Side-chain swaps in a minibinder against Gloeobacter Gsl3197

The target was the Gsl3197 protein from Gloeobacter, or possibly one domain of it. Its modelled binding site comprised a helix, an exposed strand edge and the neighbouring loops.

Target sequence: MQIETLVRGVFFDKATGQALISGTWVVQNKHTIQERRYVFVTDDERQFPAGLVEESAGFRTQIQLVALNLARDCDCSELWFRPI

Starting binder, 93 residues: DEFDIEVNRDDVPEILENVVDQIQRIVIRFLKRSDDEEERKVRRILLRRLRYIARIIKDVAGFSDDDRDDVIDLLFDLVNELIRLIDKVVESQ

Predicted starting complex, target first:
Amino acid sequence: MQIETLVRGVFFDKATGQALISGTWVVQNKHTIQERRYVFVTDDERQFPAGLVEESAGFRTQIQLVALNLARDCDCSELWFRPI
Amino acid sequence: DEFDIEVNRDDVPEILENVVDQIQRIVIRFLKRSDDEEERKVRRILLRRLRYIARIIKDVAGFSDDDRDDVIDLLFDLVNELIRLIDKVVESQ
């Protein structure tokens, strides 16, 4: 299994500007280059997998899925992901 | 910037629909590649469930506010579980 770092950043509550969680998006190449798994790994090493996608599928949707799960946990209506 | 992304809870149905579409494409790819009858049977069941979930997502806009939140929570749990299961199937290859 090969792990590739994409981007480090922070999820913020947009209304308050409060930083909620920081971490790093990585790609886990478990199979062919056409199938990738995007994972957000928090600084305390929790993993929020976004799921497998074909290489042509947008990474944006995967970030949105993780953001929605975080919003649900934090009871936030609107989140940002901002790279550092 | 491609990584600077905002997410609003009002976007949940659209985002879930996009995720289900991506999952469907991956499941169809695995169905096409398998010669094993049992694996094809499992993939057909997964595709049926994914189509059902996609239909519910499209219908959710017409639900009452009380029903809509409960259905969205259930759809979230189902989509996350499907992602976990598909990862296991792909890893077994």

All structures and effects described here came from computation, and none was measured in the laboratory.

A short strand near the binder's N-terminus paired with the target's strand edge, while the binder's first and third helices lay against the target's helix and loops. Each round applied swaps to the template, the best binder so far, and was judged against it. Swaps were carried forward only where stated.

Round 1 combined Asp4→Ala in the binder's opening loop with Asp77→Thr in its third helix. The aspartates formed salt bridges with target Arg82 and Arg72, respectively. Predicted binding was reduced. The variant could not be placed reliably, but the loss of one or both charge pairs was a plausible cause.

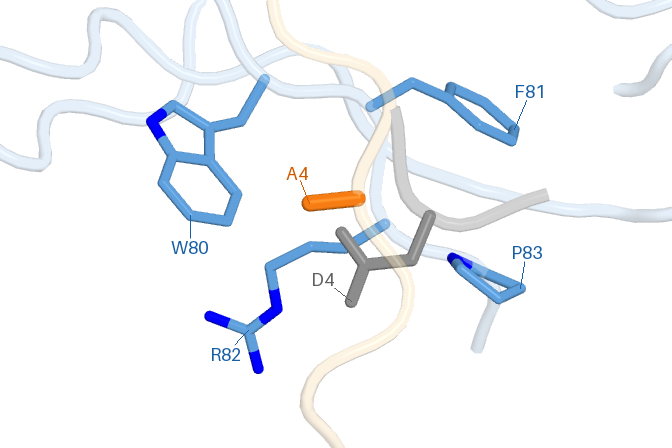
Asp4→Ala near target Trp80, Phe81, Arg82 and Pro83, with the old side chain in gray, the new one in orange and target residues in blue. The close-ups each come from a single predicted structure, whose polar contacts are dashed; some don't hold up in repeat predictions, and the text doesn't count them.

Round 2 made Asp1→Phe, Phe3→Trp, Gln22→Glu and Arg33→Lys. In the binder's loops, Asp1 grazed target Pro83, Phe3 rested on target Val7, Phe59 and Pro83, and Arg33 paired with target Glu35. Gln22, in the first helix, touched target Ala57 and hydrogen-bonded to target Gln62. Predicted binding was much weaker. No dependable model of the complex emerged, and the loss could not be assigned to any one swap.

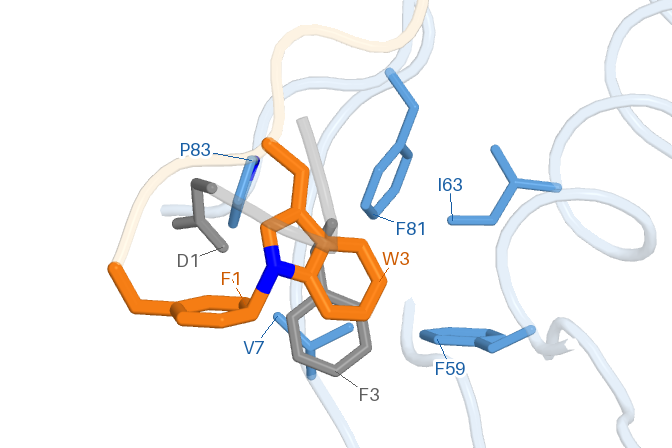
Phe3→Trp and Asp1→Phe near target Val7, Phe59 and Pro83.

Round 3 paired Ile5→Val with Gln24→Glu. Ile5, on the binder's strand, lay against target Arg60 and Ile63 and shared a backbone hydrogen bond with target Phe81, while Gln24 in the first helix had no lasting contact. Predicted binding improved, and both swaps entered the template. Val5 kept the same contacts, and binder Phe76 gained one with target Leu65. Valine, also branched and suited to strands, may have fitted more easily, although its effect was not isolated.

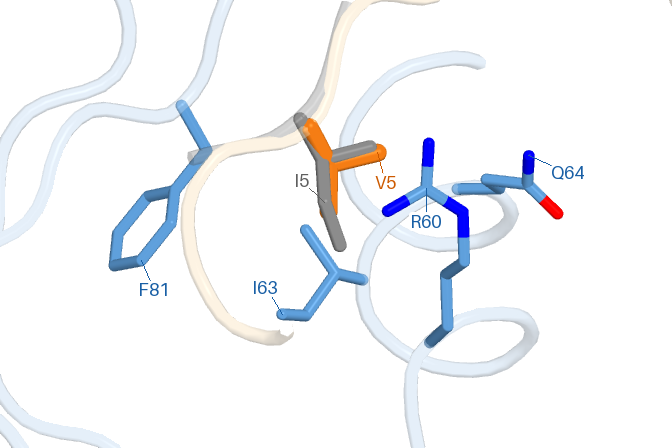
Ile5→Val among target Arg60, Ile63, Gln64 and Phe81.

Round 4 tested Ile56→Leu in the second helix, at a position without regular target contact. Predicted binding was essentially unchanged, and the template stood. Leu56 also stayed off the interface, consistent with a neutral exchange of similar side chains, despite some contact shifts elsewhere.

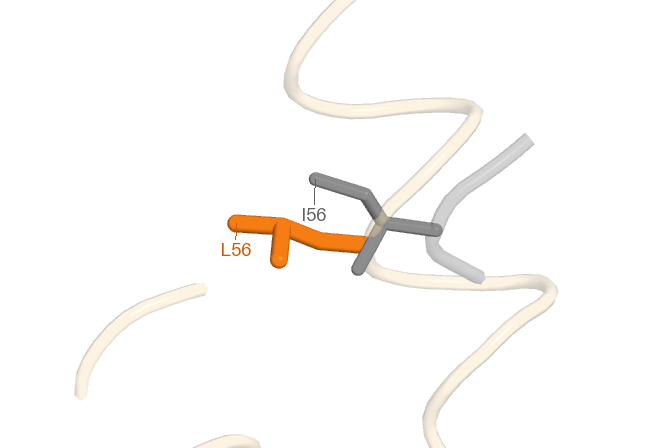
Ile56→Leu, with no target residue near enough to draw.

Round 5 introduced Val19→Thr and Arg25→Tyr in the first helix, where Val19 sat against target Leu65 and Arg25 brushed target Glu54. The result was weaker predicted binding. Tyr25 gained a hydrogen bond to target Glu54, but Thr19 only skimmed target Thr61 and Leu65. The lost hydrophobic packing may have outweighed the new bond.

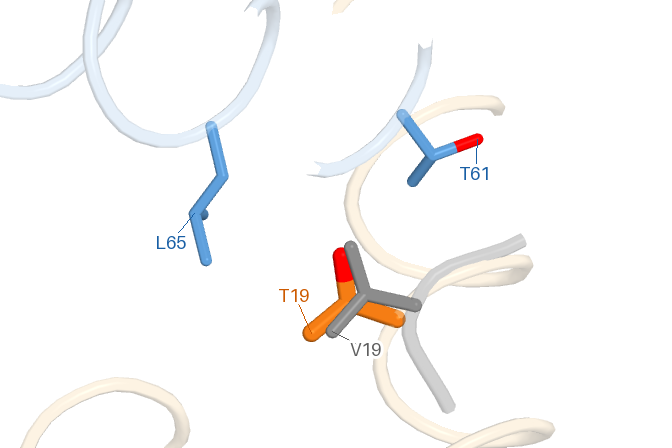
Val19→Thr beside target Thr61 and Leu65.

Round 6 made Val7→Tyr on the binder's strand. The valine contacted target Gln64, Ala67 and Leu68, and its backbone bonded to that of target Leu79. Predicted binding was reduced. Tyrosine kept the backbone bond and reached target Ala71, but binder Ile15 lost contact with target Leu68, suggesting that the ring disturbed nearby packing.

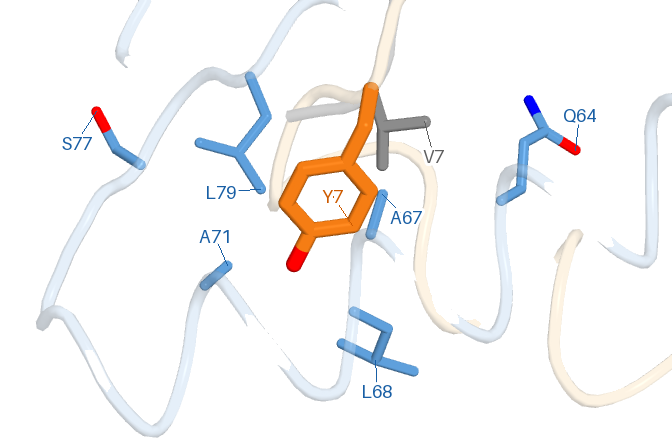
Val7→Tyr among target Gln64, Ala67, Leu68, Ala71 and Leu79.

Round 7 combined Asn8→Ser, Ile26→Phe, Lys41→Asp and Tyr52→Gln. Asn8 on the strand touched target Glu78, and Ile26 in the first helix touched target Leu52, Val53 and Glu54. Binder Lys41 and Tyr52 lay outside the interface. Predicted binding was stronger, and all four swaps were kept. Ser8 still met target Glu78, Phe26 covered target Leu52 and Val53, and binder Gln22 gained a hydrogen bond to the backbone of target Gly58. The aromatic ring may have suited this hydrophobic stretch of loop, though no swap could be credited alone.

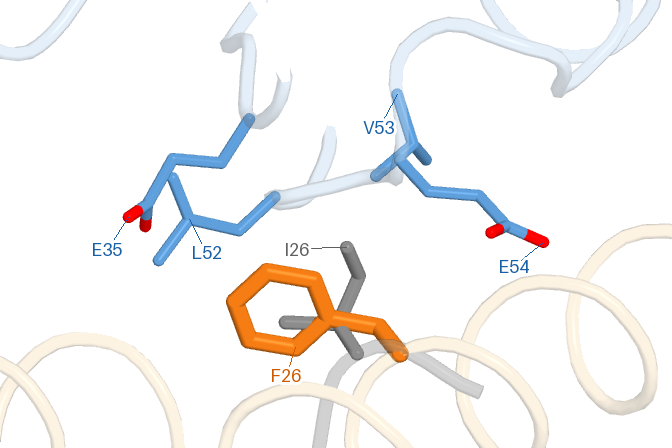
Ile26→Phe near target Glu35, Leu52, Val53 and Glu54.

Round 8 made Asp1→Trp, Glu6→Gln, Phe26→Ile and Arg29→Lys. Asp1 lightly touched target Pro83, and Phe26 lay on target Leu52 and Val53. Glu6 and Arg29 formed salt bridges with target Lys14 and Glu54, respectively. This set weakened predicted binding. Trp1 reached target Val7, and Ile26 and Lys29 kept their partners, but Gln6 offered a hydrogen bond in place of the salt bridge. That lost charge pair may have contributed, as may the loss of the bond from binder Gln22 to target Gly58.

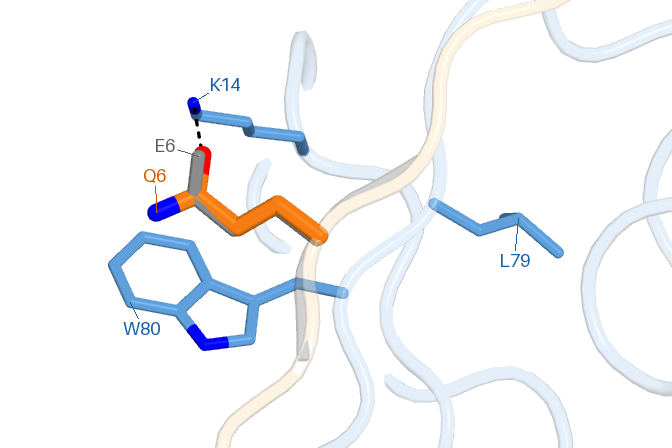
Glu6→Gln beside target Lys14, Leu79 and Trp80.

Round 9 paired Val12→Ser with Gln22→His in the first helix. Val12 touched target Leu68, while Gln22 lay against target Ala57 and Thr61 and hydrogen-bonded to target Gly58 and Gln62. Predicted binding was sharply reduced. The variant's placement was uncertain, so the loss of a hydrophobic contact or of the glutamine's bonds could only be inferred.

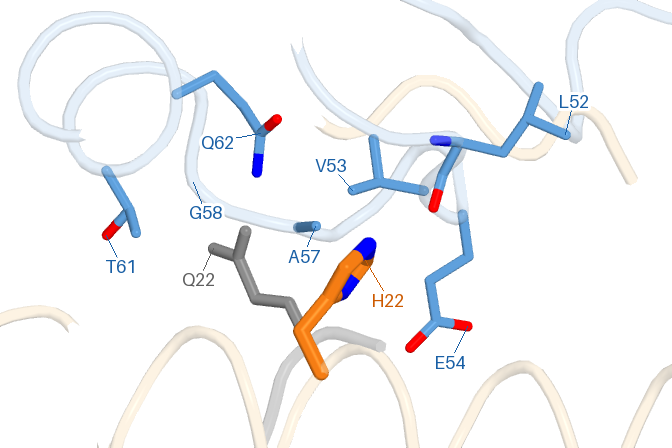
Gln22→His, overlaid on the template's pose, near target Ala57, Gly58, Thr61 and Gln62.

Round 10 tested Val7→Phe with Asp77→Tyr. Binder Val7 nestled among target Gln64, Ala67, Leu68 and Leu79, and Asp77 paired with target Arg72. Predicted binding was far weaker. Tyr77 made no stable contact, although binder Asp73 took up a salt bridge with target Arg72. As with tyrosine earlier, Phe7 reached target Ala71 while binder Ile15 left target Leu68, again suggesting crowding.

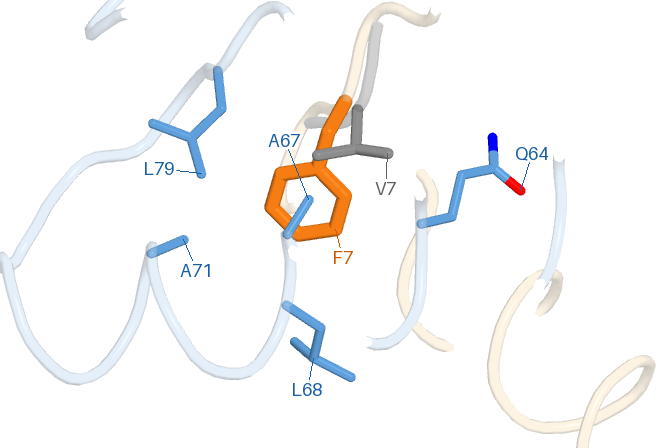
Val7→Phe among target Gln64, Ala67, Leu68, Ala71 and Leu79.

Round 11 made Ile15→Val in the first helix and Ile83→Glu in the third. Ile15 contacted target Gln64 and Leu68, and Ile83 contacted target Gly51. Predicted binding was reduced. Both new residues kept those partners, but binder Val7 lost its packing against target Ala67 and Leu79. Either a looser hydrophobic cluster or an unpaired charge could have been responsible.

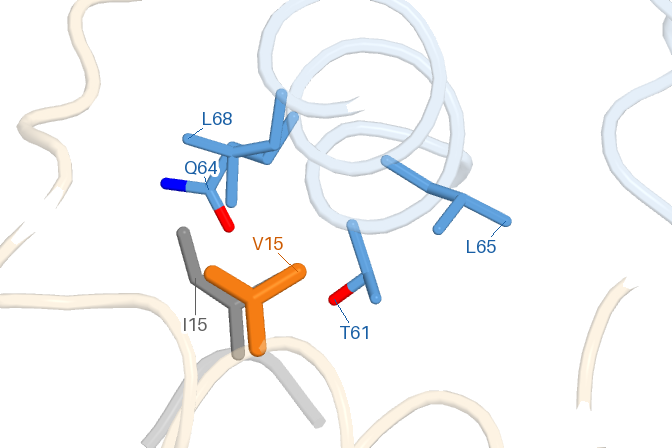
Ile15→Val near target Thr61, Gln64, Leu65 and Leu68.

Round 12 tested Glu38→Lys in a binder loop, at a position with no persistent target contact. Predicted binding improved, and the swap joined the template. Lys38 did not engage the target either, but binder Arg29 gained a salt bridge with target Glu55 and binder Phe30 met target Glu35. Direct contacts did not explain the gain, though a more positive binder may have suited this acidic region.

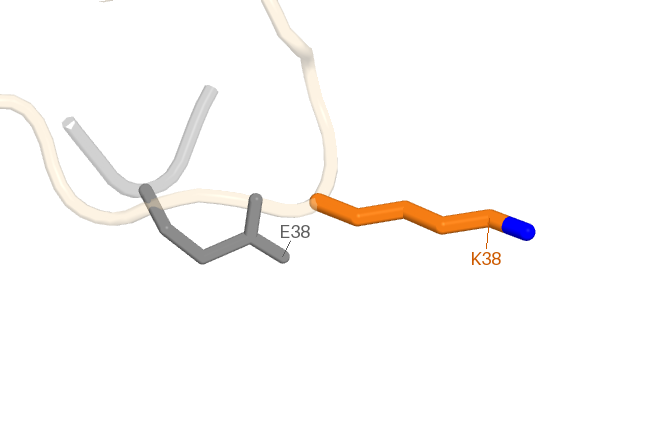
Glu38→Lys, with the earlier binder overlaid on the variant's pose and no target residue near enough to draw.

Round 13 made Gln22→Val alone, at the residue that touched target Ala57 and Thr61 and bonded to target Gly58 and Gln62. Predicted binding was greatly reduced. Val22 merely grazed target Glu54, and binder Phe26 and Arg29 also lost contacts. Valine probably lacked both the reach and the amide needed where the target's loop met its helix.

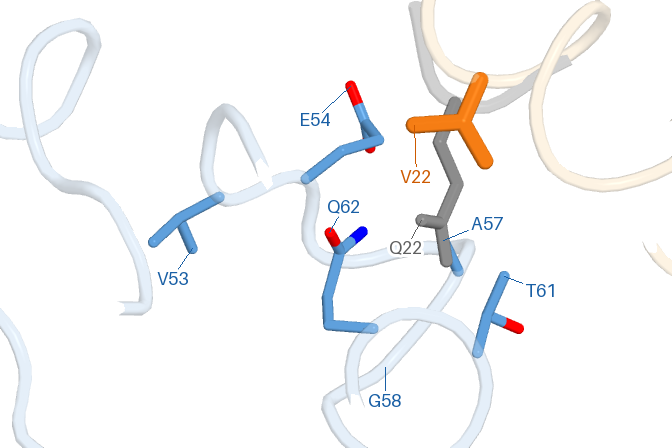
Gln22→Val near target Glu54, Ala57, Gly58, Thr61 and Gln62.

Round 14 tested Phe26→Gln, where the ring had rested on target Glu35, Leu52 and Val53. Much weaker predicted binding followed. Gln26 touched target Leu52 and hydrogen-bonded to its backbone, but binder Arg29 lost its salt bridges with target Glu54 and Glu55. A polar bond apparently could not replace the ring's broad nonpolar surface.

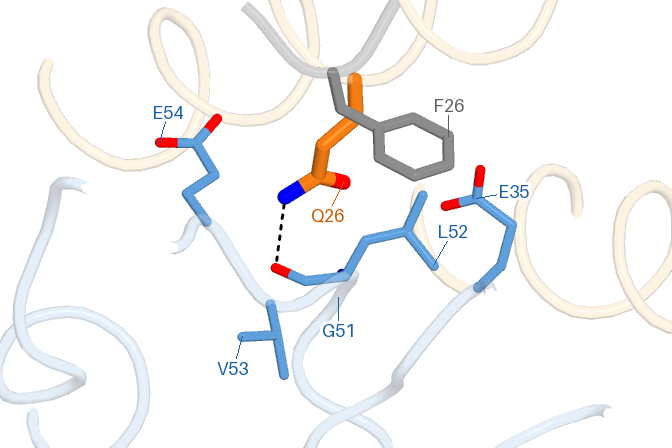
Phe26→Gln near target Glu35, Leu52, Val53 and Glu54.

Round 15 combined Phe3→Thr with Gln22→His. Phe3 lay on target Val7, Phe59 and Pro83, and Gln22 held its bonds to target Gly58 and Gln62. Predicted binding was far weaker. Thr3 touched target Phe59 and Ile63, while His22 leaned on target Val53 without either hydrogen bond. This fitted a need for glutamine at binder position 22, although removing the phenylalanine ring may also have mattered.

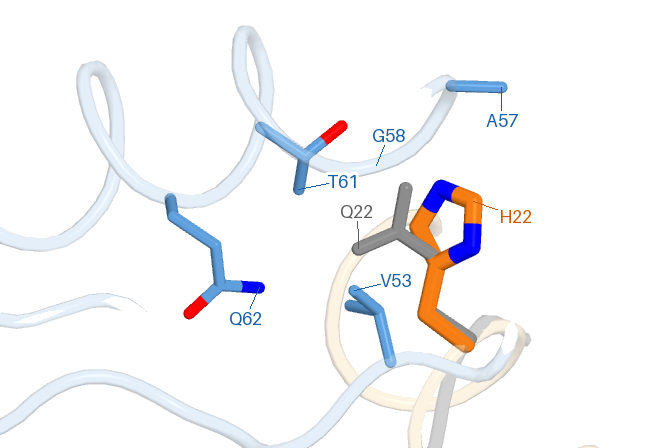
Gln22→His near target Val53, Ala57, Gly58, Thr61 and Gln62.

Round 16 made Val5→Arg on the strand. Val5 contacted target Arg60, Ile63 and Gln64 and bonded to the backbone of target Phe81. Predicted binding was severely reduced. Arg5 sat close to target Arg60, and the backbone bond was gone, suggesting that charge repulsion and bulk disrupted the strand pairing.

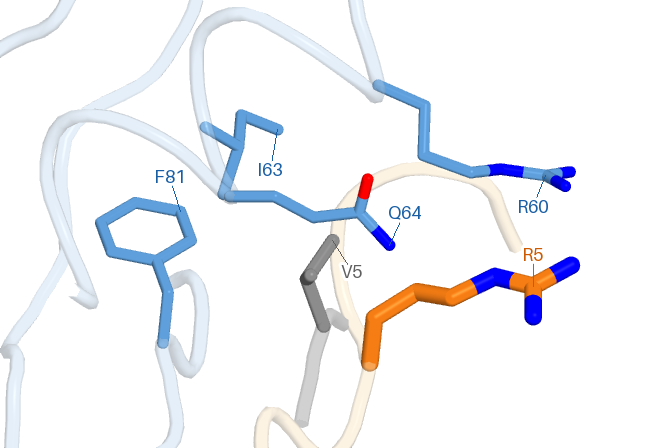
Val5→Arg among target Arg60, Ile63, Gln64 and Phe81.

The best design was the template from round 12, carrying Ile5→Val, Asn8→Ser, Gln24→Glu, Ile26→Phe, Glu38→Lys, Lys41→Asp and Tyr52→Gln. Its interface was modelled with confidence, and its predicted binding was much stronger than that of the starting binder.

Final binder sequence: DEFDVEVSRDDVPEILENVVDQIERFVIRFLKRSDDEKERDVRRILLRRLRQIARIIKDVAGFSDDDRDDVIDLLFDLVNELIRLIDKVVESQ

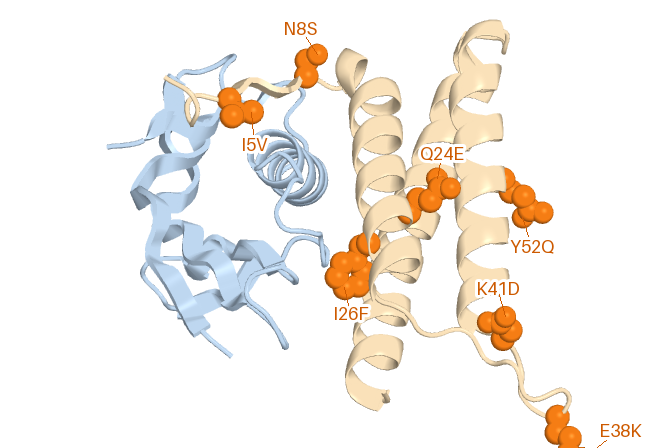
The final complex, with the target in pale blue, the binder in pale orange and side chains that differ from the start as orange spheres.

Overall, the predictions favoured a binder strand paired with the target's strand edge, with compact hydrophobic residues at binder positions 5 and 7. In the first helix they favoured Gln22, bonded to target Gly58 and Gln62, and Phe26, covering target Leu52 and Val53. Single swaps supported the importance of these four positions and a preference for lysine over glutamate at binder position 38.

Less certainly, because the swaps came in groups, the predictions favoured keeping binder Phe3, Val12, Ile15 and Val19 for hydrophobic packing, and binder Asp4, Glu6 and Asp77 opposite target Arg82, Lys14 and Arg72. They argued against arginine at binder position 5, aromatic rings at 7, a polar side chain at 26 and every tested replacement of Gln22.